The target was a bacterial four helix bundle protein: MTKDDAAGSQVRSNVLLDKSFAFAVRIVRLSRYLREQRCEAELVRQLLRSGTAIGANAEEAAGGISKAEFSQKIGIAYKEARETSYWLRLLREVGSLEPAAYESLQADCDELCRISRAILNSTRENRRAAS

The starting nanobody, numbered sequentially like the target, was: EVQLQASGGGLVRPGGSLRLSCAASGFISRAHPMMWVRQAPGKGLEWVSAIIVLLDVISYADSVKGRFTISRDNAKNTLYLQMNSLKPEDTAVYYCAKMRYIRGGGREIYWGQGTQVTVSS

Co-folded model of the target and the binder:
């Protein structure tokens, strides 16, 4: 990992941490909303777990010791964002989430997917460039 | 159990502005969708705008986007609709409403008293 690529990955990691925490707050509020709307408890539990796990794994990546551990945790954060996107779409389809609420939350979730993927791609590019 | 009172209507010329208020007596959860609907003379109800404070979600009907602004003052427990660039076709009785989901998947809609808005030369 070159100095410039390390700095770029650190900046993207900081952005991921900030945005994933803000999203986790929104997911907690969404879970309260869904419970007041009498949504199926198991769907709410799954959404809450995956939506808050994005930031949790990003935090673990930031505290990791090795490049492999970092990449692994960012990869998990990415997968959790993809799963959260699925739950949001399902909730909209079954009528438990209004279209405007869905669009707002899905936009945040899509952004987290893009940031996580960019970090993973940057890690791969850095290994090539170091040769 | 919750009383909603819409006010602030009146007569205004095209291009004018009005601000409607909806005062709520009693508790309104930040999770409850609040909305404005209107009924033009001889027509059915038309949804205008909605807000869900807990989620930071606001939506508008296409016919009013860019001209109307919904907001809520949580301290005053009051819902507002700022209406700018009013057109004759905005003439209607405007109602505020609250929605709550109930056990079993149904929805309850609580309506306030309406306020007349008339836009004419």
């Amino acid at each position: 990992m070159t100095k410039d690529d390390a700095a770029g990955s650190q900046v993207r990691s900081n952005v991921l941490l900030d945005k994933s925490f803000a999203f986790a707050v929104r997911i907690v509020r969404l879970s309260r909303y869904l419970r007041e709307q009498r949504c199926e408890a198991e769907l709410v539990r799954q959404l809450l777990r995956s939506g808050t796990a994005i930031g949790a794994n990003a935090e673990e990546a930031a505290g990791g010791i090795s490049k492999a551990e970092f990449s692994q945790k960012i990869g998990i954060a990415y997968k959790e964002a993809r799963e959260t996107s699925y739950w949001l779409r399902l909730l909209r389809e079954v009528g438990s989430l209004e279209p405007a609420a869905y669009e707002s939350l899905q936009a945040d979730c899509d952004e987290l997917c893009r940031i996580s993927r960019a970090i993973l791609n940057s890690t791969r590019e850095n290994r090539r460039a170091a040769s | 159990e919750v009383q909603l009172q819409a006010s602030g209507g009146g007569l205004v010329r095209p291009g004018g502005s009005l601000r409607l208020s909806c005062a709520a007596s009693g508790f309104i959860s930040r999770a409850h969708p609040m909305m404005w609907v209107r009924q033009a003379p001889g027509k059915g109800l038309e949804w205008v705008s909605a807000i869900i404070v807990l989620l930071d979600v606001i939506s508008y009907a296409d016919s009013v986007k860019g001209r109307f602004t919904i907001s809520r003052d949580n301290a005053k427990n009051t819902l507002y609709l700022q209406m700018n660039s009013l057109k004759p076709e905005d003439t209607a009785v405007y109602y505020c409403a609250k929605m709550r989901y109930i056990r079993g998947g149904g929805r309850e809609i609580y309506w306030g008293q309406g306020t007349q808005v008339t836009v004419s030369s």

Every structure and binding outcome here came from prediction, and none was measured.

## Variant 1: all three CDRs

We began with A31S+L54Q+I58T+M99S. Binder A31 rested on target Y33, and L54 lay across target R29, R32 and Y33. I58 had no steady partner, and M99 grazed target E98.

The combination seemed to leave predicted affinity about intact, so the starting design remained the reference. S31 added a hydrogen bond to target E36, while Q54 bonded to the backbone of target R29 but lost R32 and Y33. New polar contacts may have offset the lost packing.

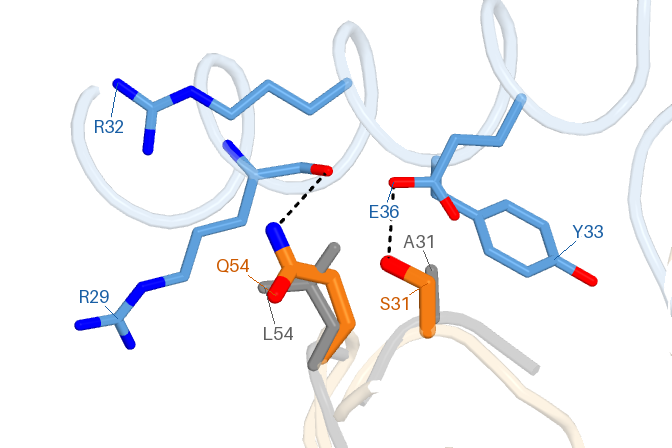
L54Q and A31S are shown with old side chains in gray, new ones in orange, and target R29, R32, Y33 and E36 in blue. The close-ups each come from a single predicted structure, whose polar contacts are dashed; only those that persist from model to model count as bonds in the text.

## Variant 2: proline in CDR2

In I52V+L54I+L55P+R107G, the first three mutations replaced residues packed around target Y33. L55 also touched target L30 and made a backbone hydrogen bond to target R26, while R107 had no lasting contact.

This was predicted to be a far worse binder and was dropped. No reliable pose emerged. Proline restricts the backbone and lacks an amide hydrogen, which made L55P a plausible but unproven cause.

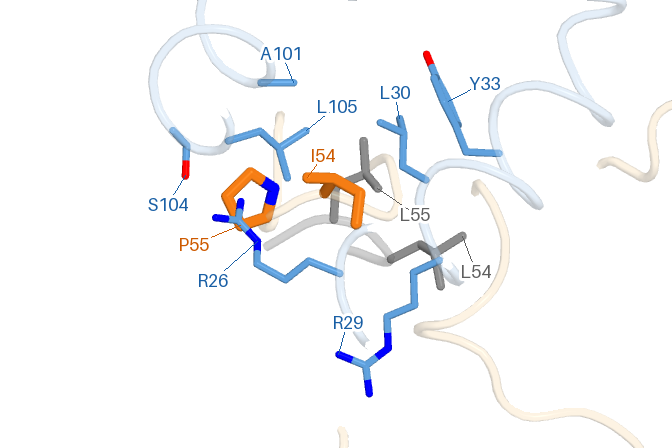
L55P and L54I are shown with target R26, R29, L30 and Y33.

## Variant 3: positions 57 and 101

Next came V57L+Y101Q. Binder V57 sat against target A100 and A101, and binder Y101 leaned on target Q37 and hydrogen-bonded to target E98.

Predicted binding worsened greatly, and the reference stood. The model could not place this variant with confidence. Leucine may have fitted poorly against the alanines, or the tyrosine's contacts may have been missed.

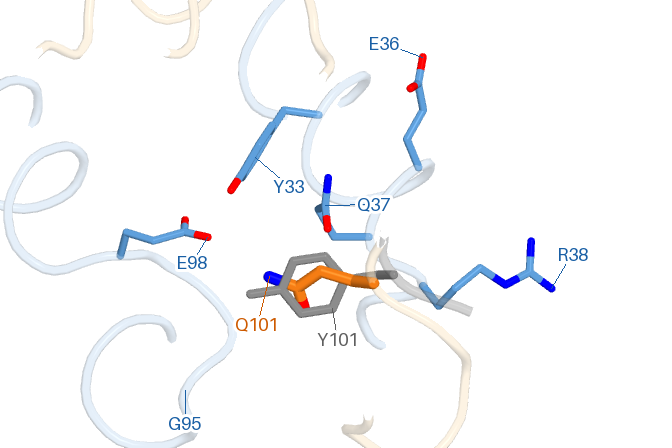
Y101Q is overlaid on the reference pose near target Q37, R38 and E98.

## Variant 4: tryptophan in CDR1

H32I+P33W+S59L+Y101N replaced the same tyrosine along with binder P33, which lay against target Y33. H32 and S59 only brushed target E36 and A100, respectively.

Given these mutations, the model expected diminished binding, and none was kept. The pose was too uncertain for contacts to explain the loss.

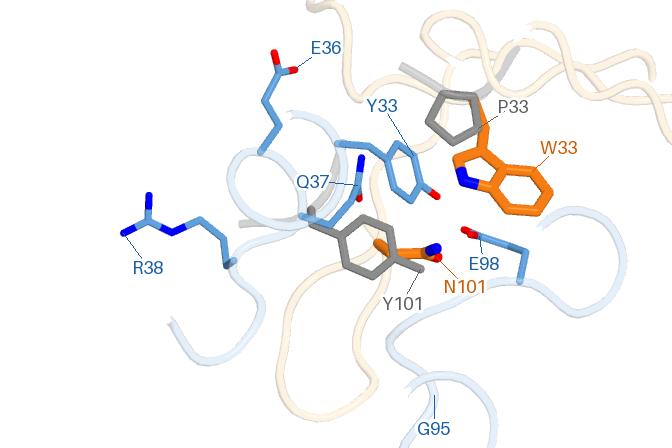
Y101N and P33W are overlaid on the reference pose near target Y33, Q37 and E98.

## Variant 5: positions 55 and 101

The binder was then altered by L55I+Y101R. L55 had contacted target R26, L30 and Y33, and Y101 had engaged target Q37 and E98.

Its predicted grip tightened, and this became the reference. I55 retained the leucine's contacts and added packing against target R29. R101 gave up the bond to E98 but stayed on Q37 and hydrogen-bonded to its backbone. Isoleucine's branching may suit this helical surface, and arginine offers both a long packing surface and hydrogen-bond donors, so either could have helped.

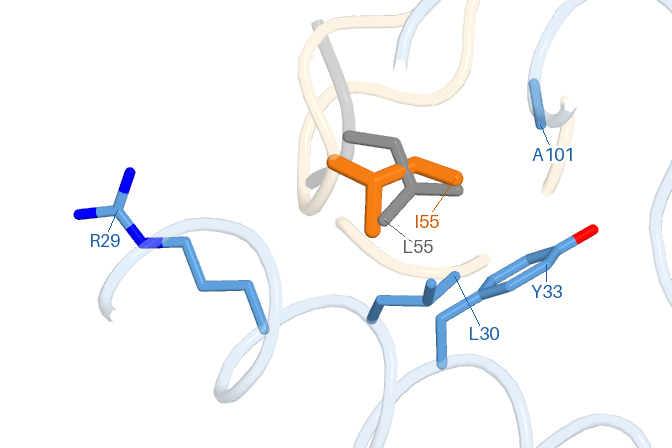
L55I is shown among target R29, L30, Y33 and A101.

## Variant 6: S29 and CDR2

In S29A+I52F+L54I+V57D, the outgoing S29 only skimmed target E36. I52 and L54 both met target Y33, and V57 covered target A100 and A101.

The set seemed to diminish predicted affinity sharply and was discarded. With no dependable pose, I could only suspect the cost of burying aspartate against two alanines, or crowding by phenylalanine at Y33.

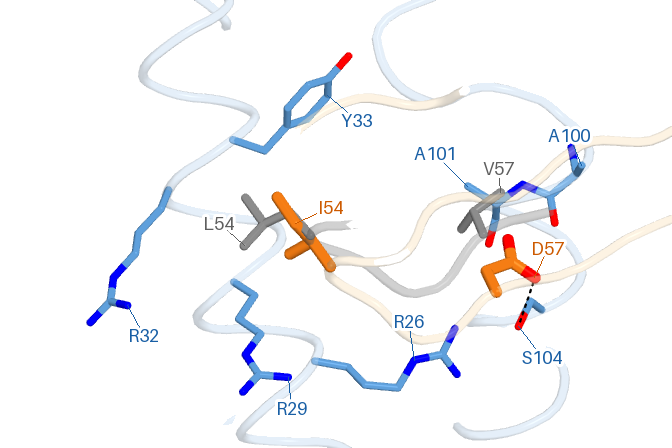
V57D and L54I are shown with target R29, Y33, A100 and A101.

## Variant 7: positions 33 and 102

P33F+I102D changed two light contacts. In the current reference, binder P33 grazed target Y33 and Q37, and I102 grazed target R38.

The prediction was for a worse binder, so the reference stayed. F33 packed against target E98, while D102 remained at the fringe of R38 and formed no salt bridge. An aromatic ring beside a carboxylate may have been a poor match, though the contacts did not settle it.

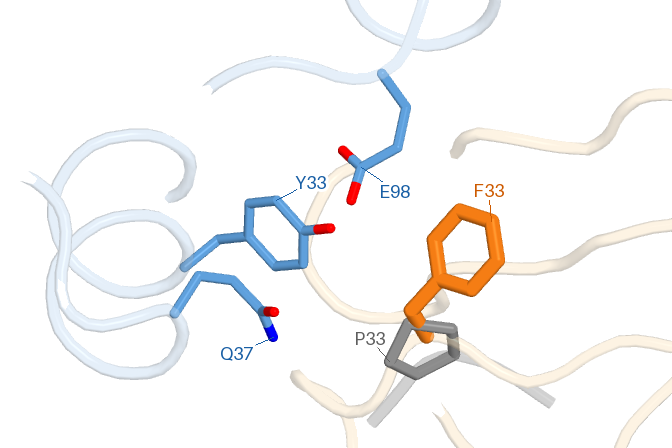
P33F is shown beside target Y33, Q37 and E98.

## Variant 8: positions 54 and 57

L54D+V57L replaced the leucine spanning target R29, R32 and Y33 and the valine on target A100 and A101.

Computed binding worsened, and the pair was set aside. D54 held only R29, and L57 moved to target E98. Binder I55 gained target A101 but lost its R29 packing and its backbone bond to R26. CDR2 appeared to have shifted, and neither a new salt bridge from binder D56 to target R26 nor a hydrogen bond from binder H32 to target E36 seemed to compensate.

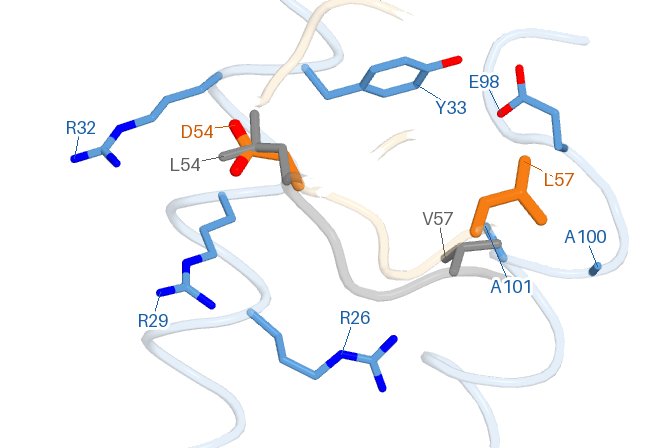
L54D and V57L are shown with target R29, Y33, E98 and A100.

## Variant 9: aromatics in CDR2

I52F+L54Y+V57L+R101S enlarged the CDR2 residues that met target Y33 and the two alanines, and removed the arginine bonded to target Q37.

Given this set, the model expected much weaker binding, and it was not retained. No pose could be trusted. Overcrowding by CDR2 and loss of the Q37 contact were both reasonable suspects.

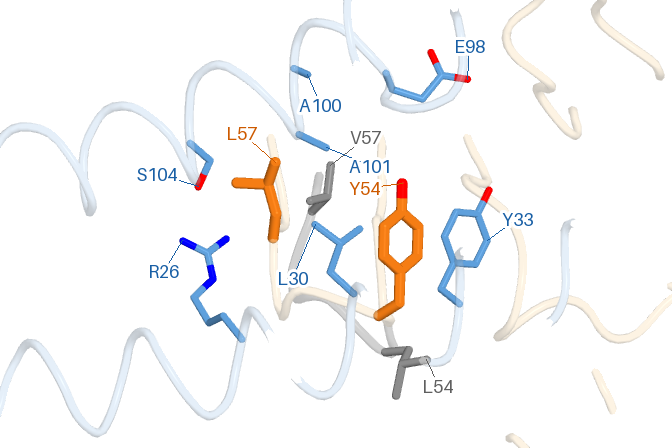
L54Y and V57L are shown with target L30, Y33, A100 and A101.

## Variant 10: charge and branching

The binder was next altered by R30D+L54I+R100T+I102T. Its R30 sat near the likewise positive target R29, and L54 covered target R29, R32 and Y33. Binder R100 had no steady partner, and I102 brushed target R38.

The modelled grip tightened, making this the new reference. D30 made no lasting contact, I54 kept the leucine's partners, and T102 formed a backbone hydrogen bond to R38. Binder P33 also settled back onto target Y33. Relief of charge repulsion and the new bond were plausible contributors, though neither was isolated. L54I, present in two earlier losses, was evidently tolerable in this company.

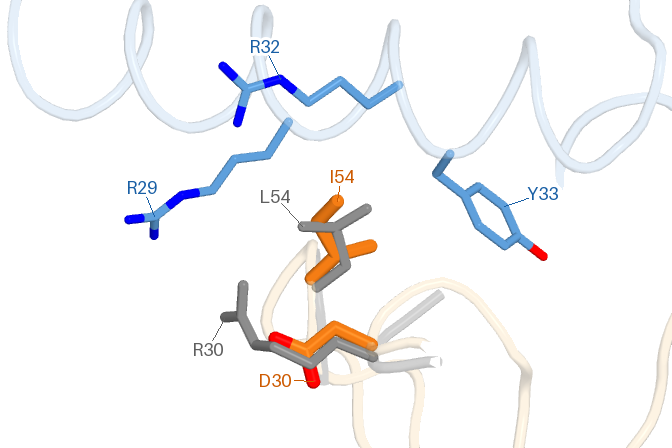
L54I and R30D are shown near target R29, R32 and Y33.

## Variant 11: CDR2 and R101

I55T+V57I+S59R+R101A changed the isoleucine lodged among target R26, R29, L30 and Y33. V57 lay on the target's alanine pair, S59 skimmed target A100, and R101 bonded to target Q37.

These mutations seemed to cut predicted affinity severely and were dropped. The binder's placement was uncertain, but threonine offers less nonpolar surface than isoleucine, and alanine cannot match arginine's reach.

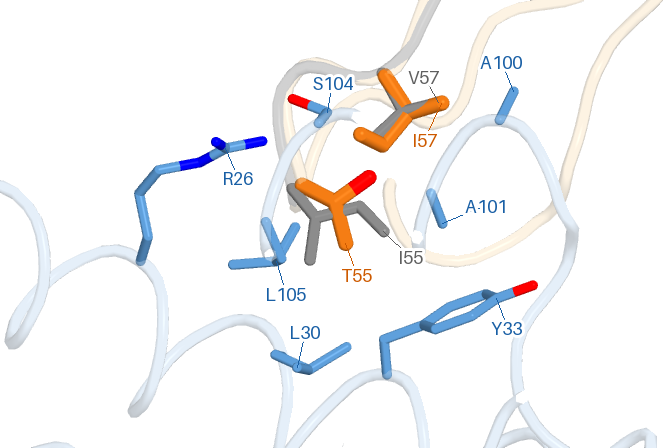
I55T and V57I are overlaid on the reference pose near target L30, Y33, A100 and A101.

## Variant 12: neighbours in CDR2

I55F+D56Q replaced that same well-packed isoleucine and the adjacent aspartate, which lightly touched target R26.

The result was a far worse binder by prediction, and the reference was unchanged. There was no convincing pose to inspect. Phenylalanine may have been too bulky at 55, or the negative charge near R26 may have mattered more than its light contact suggested.

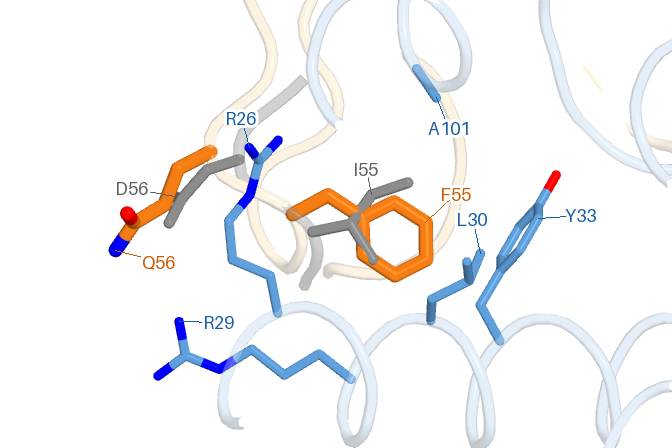
I55F and D56Q are shown with target R26, R29, L30 and Y33.

## Variant 13: positions 99 and 102

In M99T+T102D, the outgoing methionine grazed target Q37 and E98, and the outgoing threonine made the backbone bond to target R38.

Predicted binding roughly held, and the reference was retained. T99 had no steady contact, and D102 only brushed R38. The hydrogen bond thus looked dispensable here, which cautions against crediting it for variant 10. Again, aspartate at 102 formed no salt bridge.

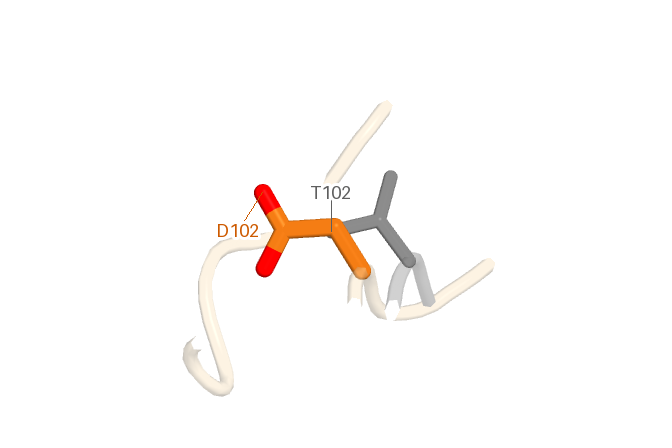
T102D is shown with no target residue close enough to be drawn.

## Variant 14: positions 56 and 103

D56Y+R103W exchanged two charged residues for aromatics. D56 had just reached target R26, and R103 had rested against target R38.

Given the pair, the model expected diminished binding, and neither was carried forward. Y56 packed against target R26 and R29 and hydrogen-bonded to R29, while W103 stayed on R38. Binder R101 gained a bond to the backbone of target G95, but T102 lost its bond to R38. These contacts did not readily explain the decline, although removing an acid near the target's arginines may have contributed.

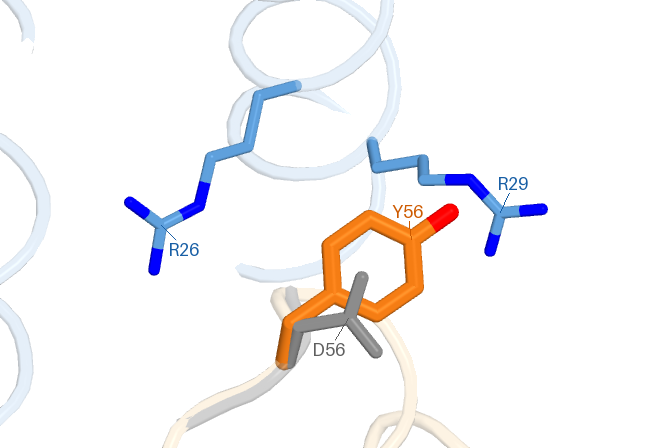
D56Y is shown beside target R26 and R29.

## Variant 15: positions 58 and 99

The binder was altered by I58T+M99Q. I58 had no consistent target contact, and M99 only skimmed target Q37 and E98.

Its predicted hold strengthened, and the variant became the reference. Q99 hydrogen-bonded to Q37, while T58 just reached target A100. Glutamine is about as long as methionine but ends in an amide, whereas the shorter serine and threonine had made no steady contact. That made M99Q the likelier contributor, though it was never tested alone.

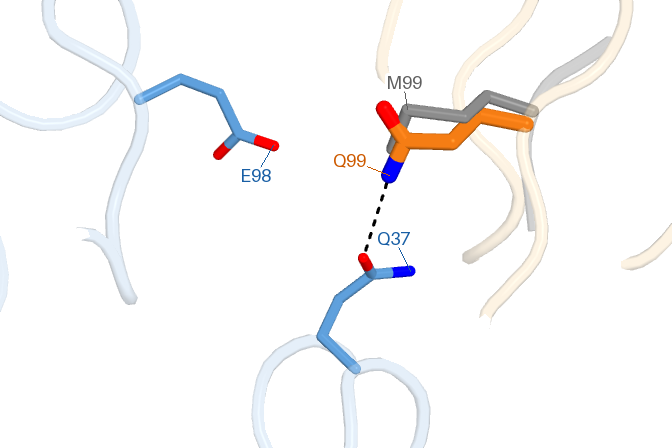
M99Q is shown with target Q37 and E98.

## Variant 16: positions 59 and 103

S59Y+R103Q changed two peripheral residues, S59 at the edge of target A100 and R103, now only grazing target R38.

The pair seemed to diminish predicted affinity greatly and was rejected. Y59 packed against target E98 and A100, and Q103 still grazed R38. The ring might have hindered solvation of E98, but the contacts did not account for so large a loss.

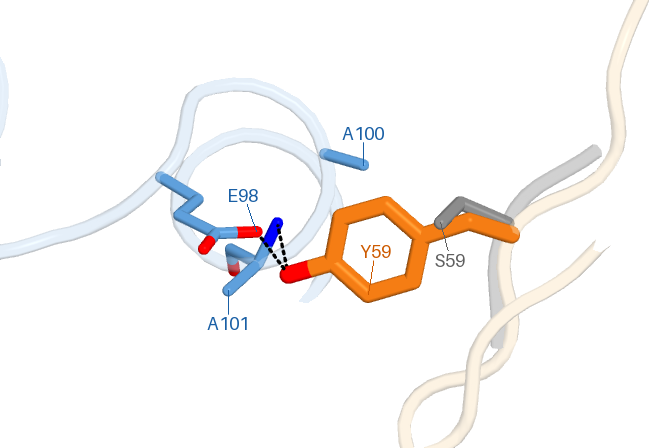
S59Y is shown with target E98, A100 and A101.

## What the target favored

The best design was variant 15, carrying R30D+L54I+L55I+I58T+M99Q+R100T+Y101R+I102T: EVQLQASGGGLVRPGGSLRLSCAASGFISDAHPMMWVRQAPGKGLEWVSAIIVIIDVTSYADSVKGRFTISRDNAKNTLYLQMNSLKPEDTAVYYCAKQTRTRGGGREIYWGQGTQVTVSS

It was predicted to bind far better than the start, with moderate confidence in the modelled interface.

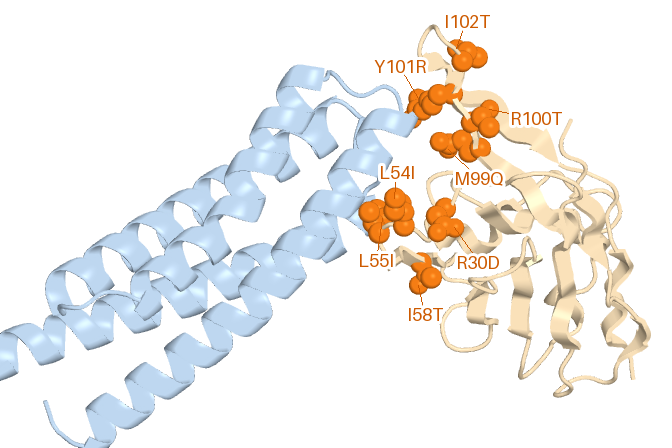
The final complex is shown with the target in pale blue, the binder in pale orange, and side chains that differ from the start as orange spheres.

The predictions favored compact nonpolar side chains around target Y33, supplied by binder A31, P33, I52, I54 and I55. I54 and I55 also covered neighbouring residues of that helix, with I55 making a backbone bond to target R26. Valine at binder 57 suited target A100 and A101, and every variant replacing it fared worse, though always alongside other mutations.

In CDR3, the favored side chains were long and polar, with Q99 and R101 hydrogen-bonding to target Q37. The backbone bond from T102 to target R38 appeared less essential. The predictions were also consistent with keeping binder D56 and avoiding positive charge at binder 30, near the target's arginines.

They disfavored variants bringing aromatics into CDR2 or binder position 33, aspartate into 54 or 57, or proline or threonine into 55. Because the mutations came in groups, these remain trends, but added contacts from larger residues repeatedly failed to improve predicted binding.